# Side-chain swaps in a nanobody designed against a Bacillaceae thioredoxin family protein

The target was a thioredoxin family protein from Bacillaceae.

Target sequence: MDKVYFYTKENCSLCDDAEAFLEMFQQDYEFEIEKRDIYTNDDWLEKYHLLIPVITIKDIELDCEHVDYGTLQRTIEDNLPIRKR

Starting nanobody (VHH), numbered sequentially rather than by an antibody scheme: QVQLQESGGGLVQPGGSLRLSCAASGSISSNVVVGWYRQAPGKQREPVAISGSGGSTFYAEPVKGRFTISRDNAQNKVYLQMNSLKPEDTAVYYCWLFRKGSGEESWGQGTQVTVSS

Predicted starting complex, target first:
């Protein structure tokens, strides 16, 4: 199963919305969400603290300036399999 | 499950305005994405405008600059202000909600918007 990496933190309202969008798309597309709280890993904090929410799909990385419903929809649709019923 | 009821649709001339309202039977203030979809005859239902409770906003390209989504979390209402309406905006407009965590998804019954001379 494909993994989508979601770099996030507590008390981040835009991160909460991004997570909701991922859960919405997970209803129709087959992927696992791996949530990564950047405050639990020094490498993630150093790399991403100014960029969150960050979502990685295959080799595509979307940061806070690019994570929105429309961009997520297109990126997921183009790269992840439709969920079987 | 939250129930959604749209109102405010109707017939309007090109260039006119309409304001759609959606009343929700439950809270929309946290962990909720709400918005508007539309379906024109012979087409698939498509997103129009979406509002996350964390402040995220999305508009489909054809409606950017003309439509504005807003919400009243205290009254559990969602609005779509539609300005500069075009015949291409003719569709049934549906209020929609998704709740993070639970996965709850709800659709309204739809309200017809017709833009014609």
């Amino acid at each position: 199963m494909d993994k989508v990496y979601f770099y996030t933190k507590e008390n981040c309202s835009l991160c909460d919305d991004a997570e909701a969008f991922l859960e919405m798309f997970q209803q129709d597309y087959e992927f696992e969400i791996e949530k990564r709280d950047i405050y639990t890993n020094d490498d993630w904090l150093e790399k991403y603290h100014l960029l969150i929410p960050v979502i990685t799909i295959k080799d595509i990385e979307l940061d806070c300036e690019h994570v929105d419903y429309g961009t997520l929809q297109r990126t997921i649709e183009d790269n992840l399999p439709i969920r079987k019923r | 499950q939250v129930q959604l009821q749209e109102s405010g649709g109707g017939l309007v001339q090109p260039g006119g305005s309409l304001r759609l309202s959606c009343a929700a039977s439950g809270s929309i203030s946290s962990n909720v994405v709400v918005g508007w979809y539309r379906q024109a005859p012979g087409k698939q239902r498509e997103p129009v405008a979406i509002s996350g409770s964390g402040g995220s906003t999305f508009y489909a390209e054809p409606v950017k600059g003309r439509f504005t989504i807003s919400r009243d979390n205290a009254q559990n209402k969602v609005y779509l202000q539609m300005n500069s309406l075009k015949p291409e905006d003719t569709a049934v407009y549906y209020c929609w909600l998704f709740r993070k965590g639970s996965g709850e998804e709800s659709w309204g019954q739809g309200t017809q918007v017709t833009v014609s001379s």

All structures and effects described here were computed, and none was confirmed by experiment.

## 1. F58K

The swap F58K, in CDR2, was predicted to bind far worse than the starting design, which remained the baseline. Binder Phe58 had rested against target Tyr69 and Gly70, whereas the lysine design could not be placed reliably on the target. A flexible, charged side chain was probably a poor substitute for a flat ring on this surface.

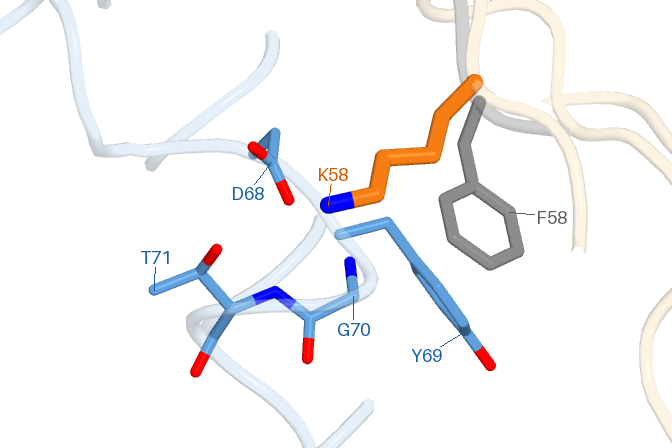
F58K laid onto the earlier design's pose near target Asp68, Tyr69, Gly70 and Thr71, with the old side chain gray, the new one orange and target residues blue. These views use one predicted model apiece and draw its polar contacts as dashes; the discussion ignores those that don't recur across predictions.

## 2. G103Y

G103Y, in CDR3, had a positive predicted effect and entered the baseline. Binder Gly103 had only grazed target Gln27. The tyrosine lay against target Glu23 and Gln26 and hydrogen-bonded to the latter, although binder Phe98 lost its packing against target Gln27. The gain plausibly came from covering helix surface that glycine could not reach.

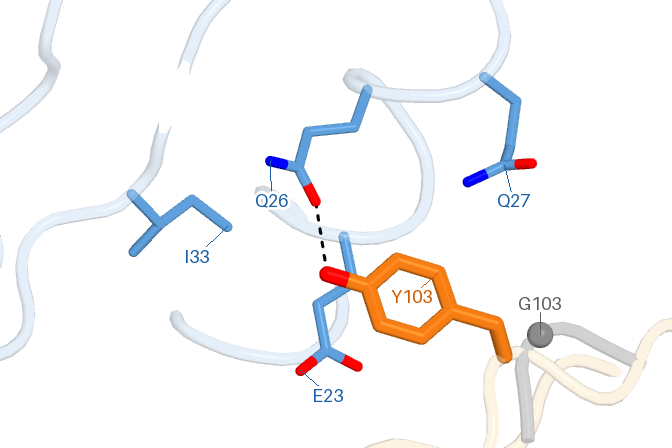
G103Y beside target Glu23, Gln26, Gln27 and Ile33.

## 3. F98N

For F98N, also in CDR3, the predicted effect was strongly negative, and the swap was dropped. Binder Phe98 had covered target Glu23 and Met24, but with asparagine no reliable binding arrangement emerged. The small polar amide presumably could not replace the ring's hydrophobic contact with the methionine.

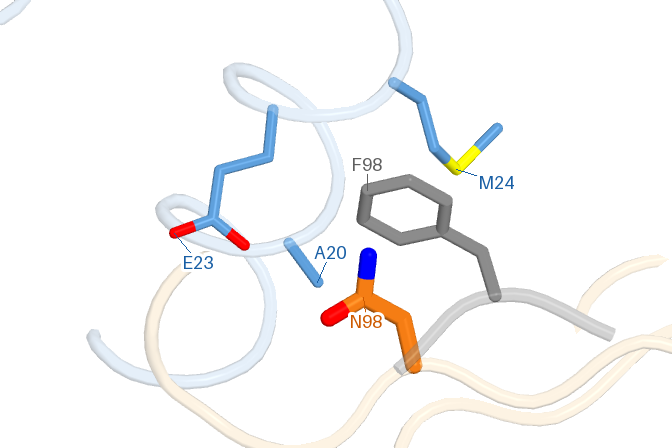
F98N with target Ala20, Glu23 and Met24.

## 4. E104T

The design carrying E104T, in CDR3, was predicted to bind worse, so the baseline stood. Neither glutamate nor threonine at this position touched the target consistently, and the contacts did not explain the loss.

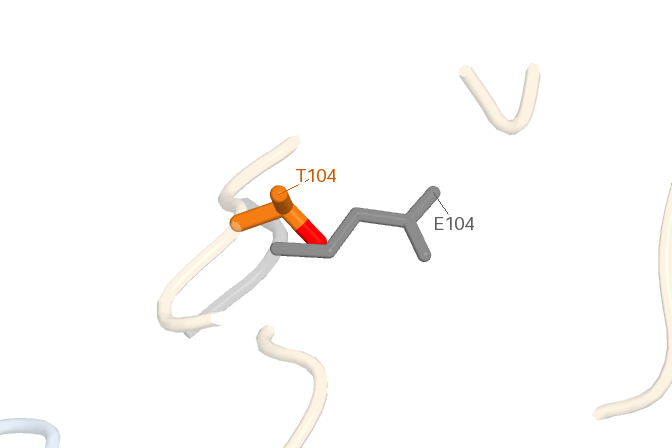
E104T, with no target residue near enough to be drawn.

## 5. F58W+F98Y

Together, F58W+F98Y were predicted to bind better, and both joined the baseline. Binder Trp58 kept the contacts with target Tyr69 and Gly70, now through a broader ring. Binder Tyr98 still covered target Glu23 and Met24, and added packing against Ala20 and a hydrogen bond to Glu23.

Elsewhere, binder Ile50 reached target Phe21, binder Val33 lost target Met24, and binder Ser56 gave up its side-chain hydrogen bond to target Asp17. Extending the aromatic side chains seemed to suit these sites, but neither swap could be credited alone.

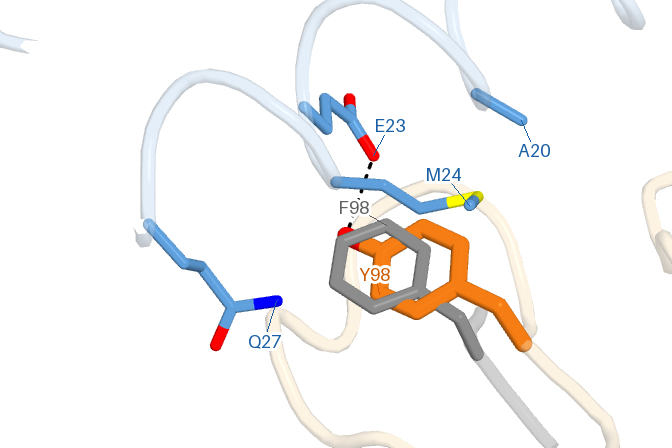
F98Y among target Ala20, Glu23, Met24 and Gln27.

## 6. S56L+W96T+E104T

The predicted effect of S56L+W96T+E104T was positive, and all three swaps were carried forward. In CDR2, binder Leu56 retained serine's backbone hydrogen bond to target Asp17 and its packing against Asp17 and Phe21, while also reaching target Leu14. In CDR3, Thr96 gave up tryptophan's contact with target Met24, which binder Val33 touched again. Binder Thr104 made no steady contact, and binder Lys100 came near the like charge of target Lys35.

Leucine's added hydrophobic contact was a plausible source of the gain, particularly as E104T alone had been unfavorable, but no design isolated it.

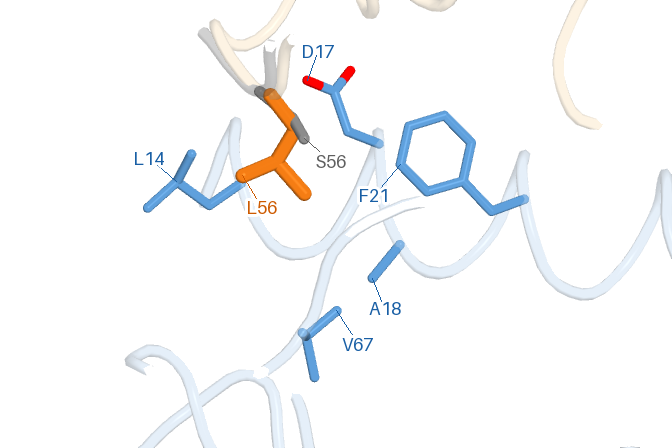
S56L with target Leu14, Asp17, Ala18, Phe21 and Val67.

## 7. S53G+L56D

The CDR2 pair S53G+L56D was predicted to bind far worse and was discarded. Binder Gly53 preserved the backbone hydrogen bond to target Asp17. Binder Asp56 kept its own, touched target Phe21 and Asp68, and hydrogen-bonded to the backbone of target Tyr69, but no longer packed against target Leu14 or Asp17. Binder Pro47, Ile50 and Trp58 also lost contact with target Tyr69, Phe21 and Gly70, respectively.

A carboxylate in a hydrophobic patch flanked by aspartates was the likelier cause, although glycine may also have loosened the loop.

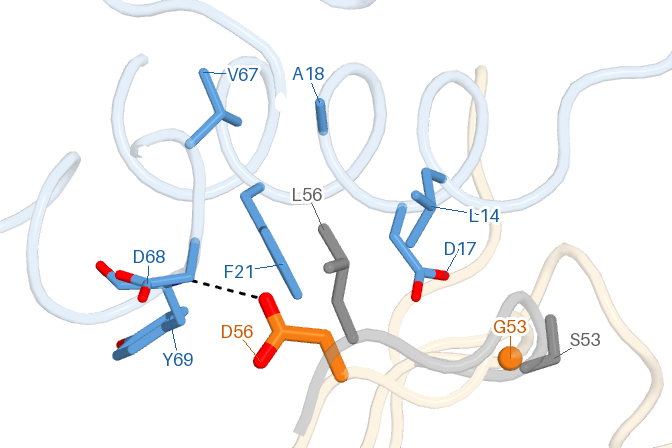
L56D and S53G near target Leu14, Asp17, Ala18, Phe21, Val67, Asp68 and Tyr69.

## 8. S53D

S53D left predicted binding essentially unchanged and was not adopted. Both serine and aspartate made a backbone hydrogen bond to target Asp17. Because that contact did not rely on the binder's side chain, even an acid appeared tolerable here.

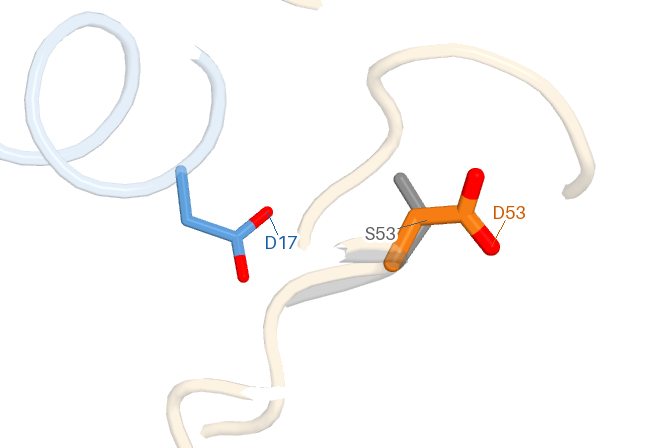
S53D next to target Asp17.

## 9. I50L

The predicted effect of I50L, in CDR2, was neutral, and isoleucine stayed. Binder Ile50 had touched target Phe21 and Tyr69, whereas leucine reached only Tyr69. Meanwhile, binder Tyr103 regained packing against target Gln26. Either aliphatic shape seemed adequate at position 50.

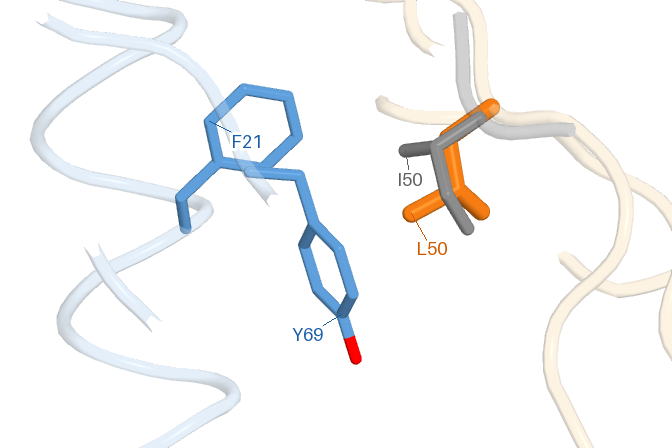
I50L with target Phe21 and Tyr69.

## 10. G54L+G55S+Y103Q

G54L+G55S+Y103Q had a strongly negative predicted effect, leaving the baseline in place. In CDR2, binder Leu54 kept the backbone hydrogen bond to target Asp17 and leaned on target Ser13. Binder Ser55 lost the corresponding bond and only brushed target Leu14 and Asp17, while binder Ser53 gained a hydrogen bond to that aspartate. In CDR3, Gln103 traded tyrosine's contacts with target Glu23 and Gln26 for a hydrogen bond to Gln27.

Strain in the glycine-rich turn, loss of the ring, or both could have been responsible.

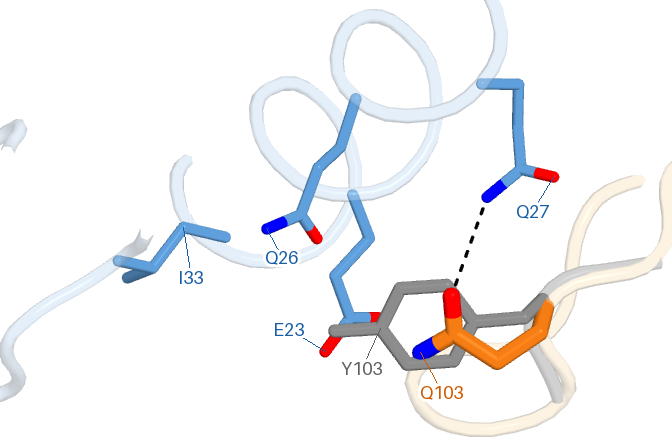
Y103Q beside target Glu23, Gln26, Gln27 and Ile33.

## 11. L56I+Y98F

With L56I+Y98F, the design was predicted to bind about as well as the baseline, which was retained. Binder Ile56 kept leucine's contacts and added target Asp68. Binder Phe98 still covered target Glu23 and Met24, but lacked the Ala20 contact and the hydrogen bond to Glu23. Binder Lys100 no longer lay close to target Lys35. Unless opposing effects cancelled, hydrophobic bulk at 56 and a ring at 98 mattered more than branching or the hydroxyl.

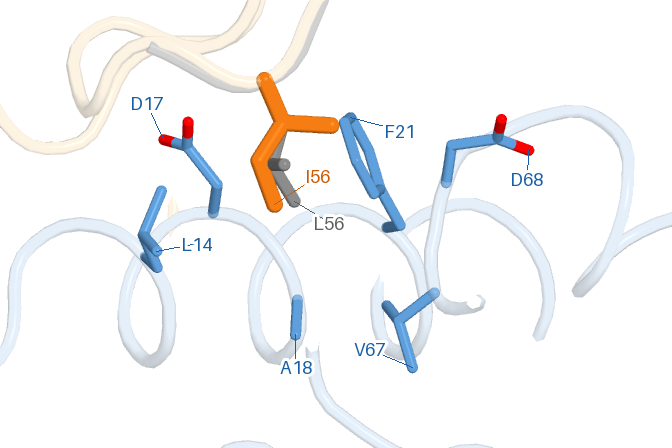
L56I among target Leu14, Asp17, Ala18, Phe21, Val67 and Asp68.

## 12. G54L+Y103L

G54L+Y103L was predicted to bind much worse, and neither swap was kept. Binder Leu54 met target Ser13 and Leu14 and held its backbone bond to Asp17, but binder Leu103 lost target Glu23 and Gln26 and scarcely reached Gln27. Binder Ser53 gained a hydrogen bond to target Asp17 as binder Gly55 lost its own. Binder Pro47 and Ile50 also parted from target Tyr69 and Phe21, respectively.

As in design 10, the turn and the ring changed together, so their contributions could not be separated.

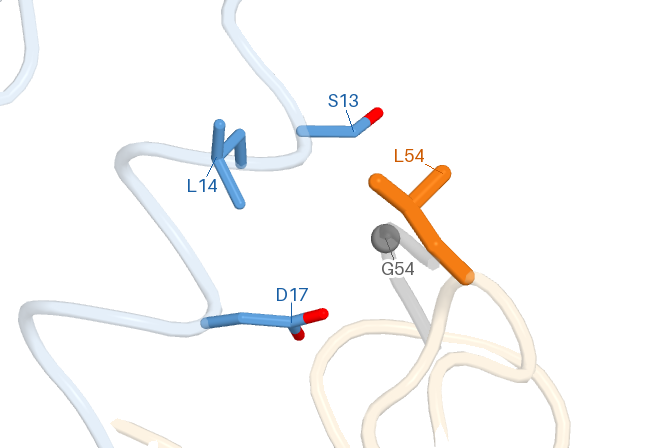
G54L near target Ser13, Leu14 and Asp17.

## 13. N31Q+S53R+Y103H

For N31Q+S53R+Y103H, the predicted effect was negative, and the baseline held. Binder Gln31, in CDR1, grazed target Asp16 as asparagine had, and binder Arg53 maintained the backbone bond to target Asp17. Binder His103 stayed against target Glu23 but lost the hydrogen bond to Gln26. The smaller, more polar ring may have packed less well, although the other swaps could not be ruled out.

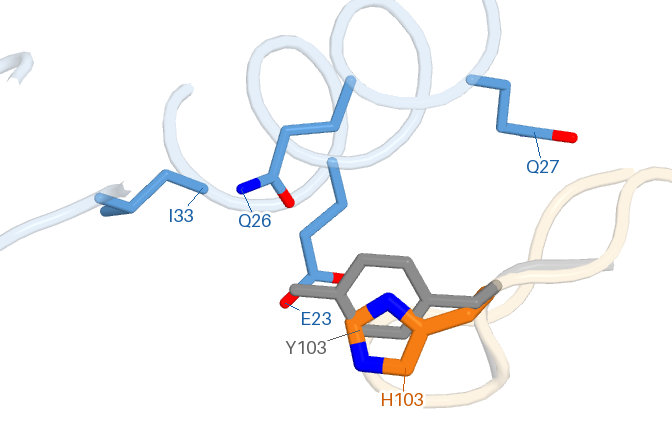
Y103H with target Glu23, Gln26, Gln27 and Ile33.

## 14. N31R+E105R

N31R+E105R made little predicted difference and was not carried forward. Binder Arg31 turned a glancing contact with target Asp16 into packing, without forming a salt bridge. In CDR3, Arg105 skimmed target Met24, as glutamate had, and also Gln27. Extra positive charge at these peripheral sites apparently offered no net benefit.

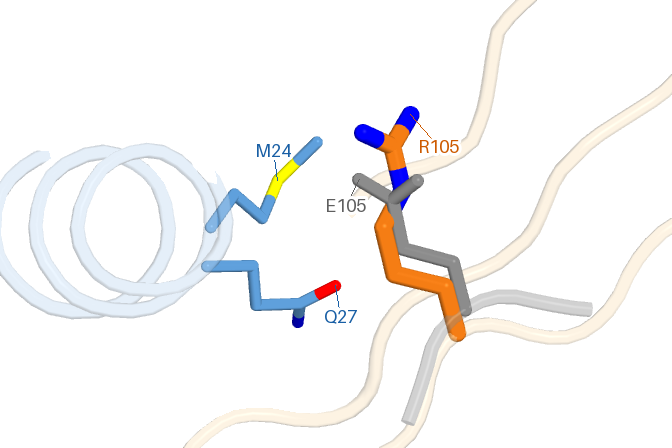
E105R near target Met24 and Gln27.

## 15. G52I

The single CDR2 swap G52I had a strongly negative predicted effect and was rejected. Binder Gly52 had made only slight contact with target Asp17, yet the isoleucine design yielded no dependable complex. A branched side chain may have crowded the interface or distorted the adjoining turn.

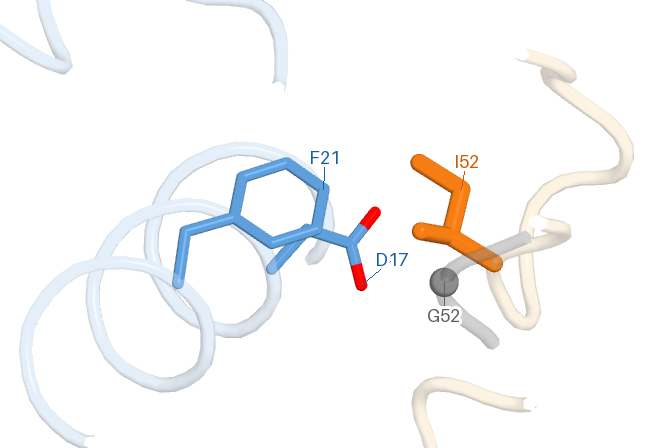
G52I with target Asp17 and Phe21.

## 16. Y103F

Y103F was predicted to bind about equally well, so tyrosine remained. Binder Phe103 kept the packing against target Glu23 without the hydrogen bond to Gln26, and binder Lys100 was no longer near target Lys35. The hydroxyl thus appeared dispensable, suggesting that the missing hydrogen bond alone did not account for design 13.

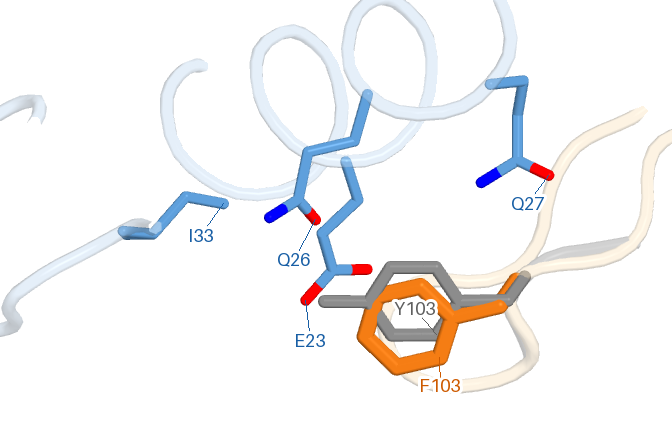
Y103F beside target Glu23, Gln26, Gln27 and Ile33.

## Final design and the target's preferences

The best design was design 6, which carried S56L+F58W+W96T+F98Y+G103Y+E104T. It was predicted to bind far better than the starting nanobody, with a confidently modelled interface.

Final sequence: QVQLQESGGGLVQPGGSLRLSCAASGSISSNVVVGWYRQAPGKQREPVAISGSGGLTWYAEPVKGRFTISRDNAQNKVYLQMNSLKPEDTAVYYCTLYRKGSYTESWGQGTQVTVSS

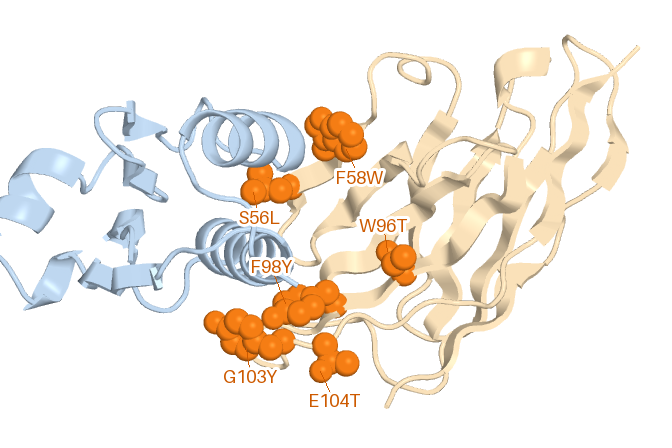
The whole final complex, with the target pale blue, the binder pale orange and side chains that differ from the start as orange spheres.

The predictions favored aromatic side chains at binder position 58, against target Tyr69 and Gly70, and at 98 and 103, along the target helix around Glu23. The tyrosine hydroxyls seemed optional. At binder position 56, they favored leucine or isoleucine against target Leu14 and Phe21, while the backbone of binder residues 53 to 56 held target Asp17. Binder position 50 accepted isoleucine or leucine, and 53 accepted serine or aspartate.

Other contacts were never tested by a swap. Binder Lys100 formed salt bridges with target Asp16 and Glu19, and binder Gly101 made a backbone hydrogen bond to target Glu23. Binder Val33 lay against target Phe21 and Met24, and framework Tyr37 and Pro47 engaged target Tyr69.

Within the binder, the predictions most clearly disfavored lysine at 58, asparagine at 98 and isoleucine in place of Gly52. Threonine at 104 was unfavorable alone, despite its presence in the final design. Combined swaps also argued, less directly, against an acid at 56, replacing Gly54 or Gly55, and glutamine, leucine or histidine at 103. Overall, the predictions favored extending aromatic and hydrophobic contact while leaving the glycine-rich CDR2 turn intact.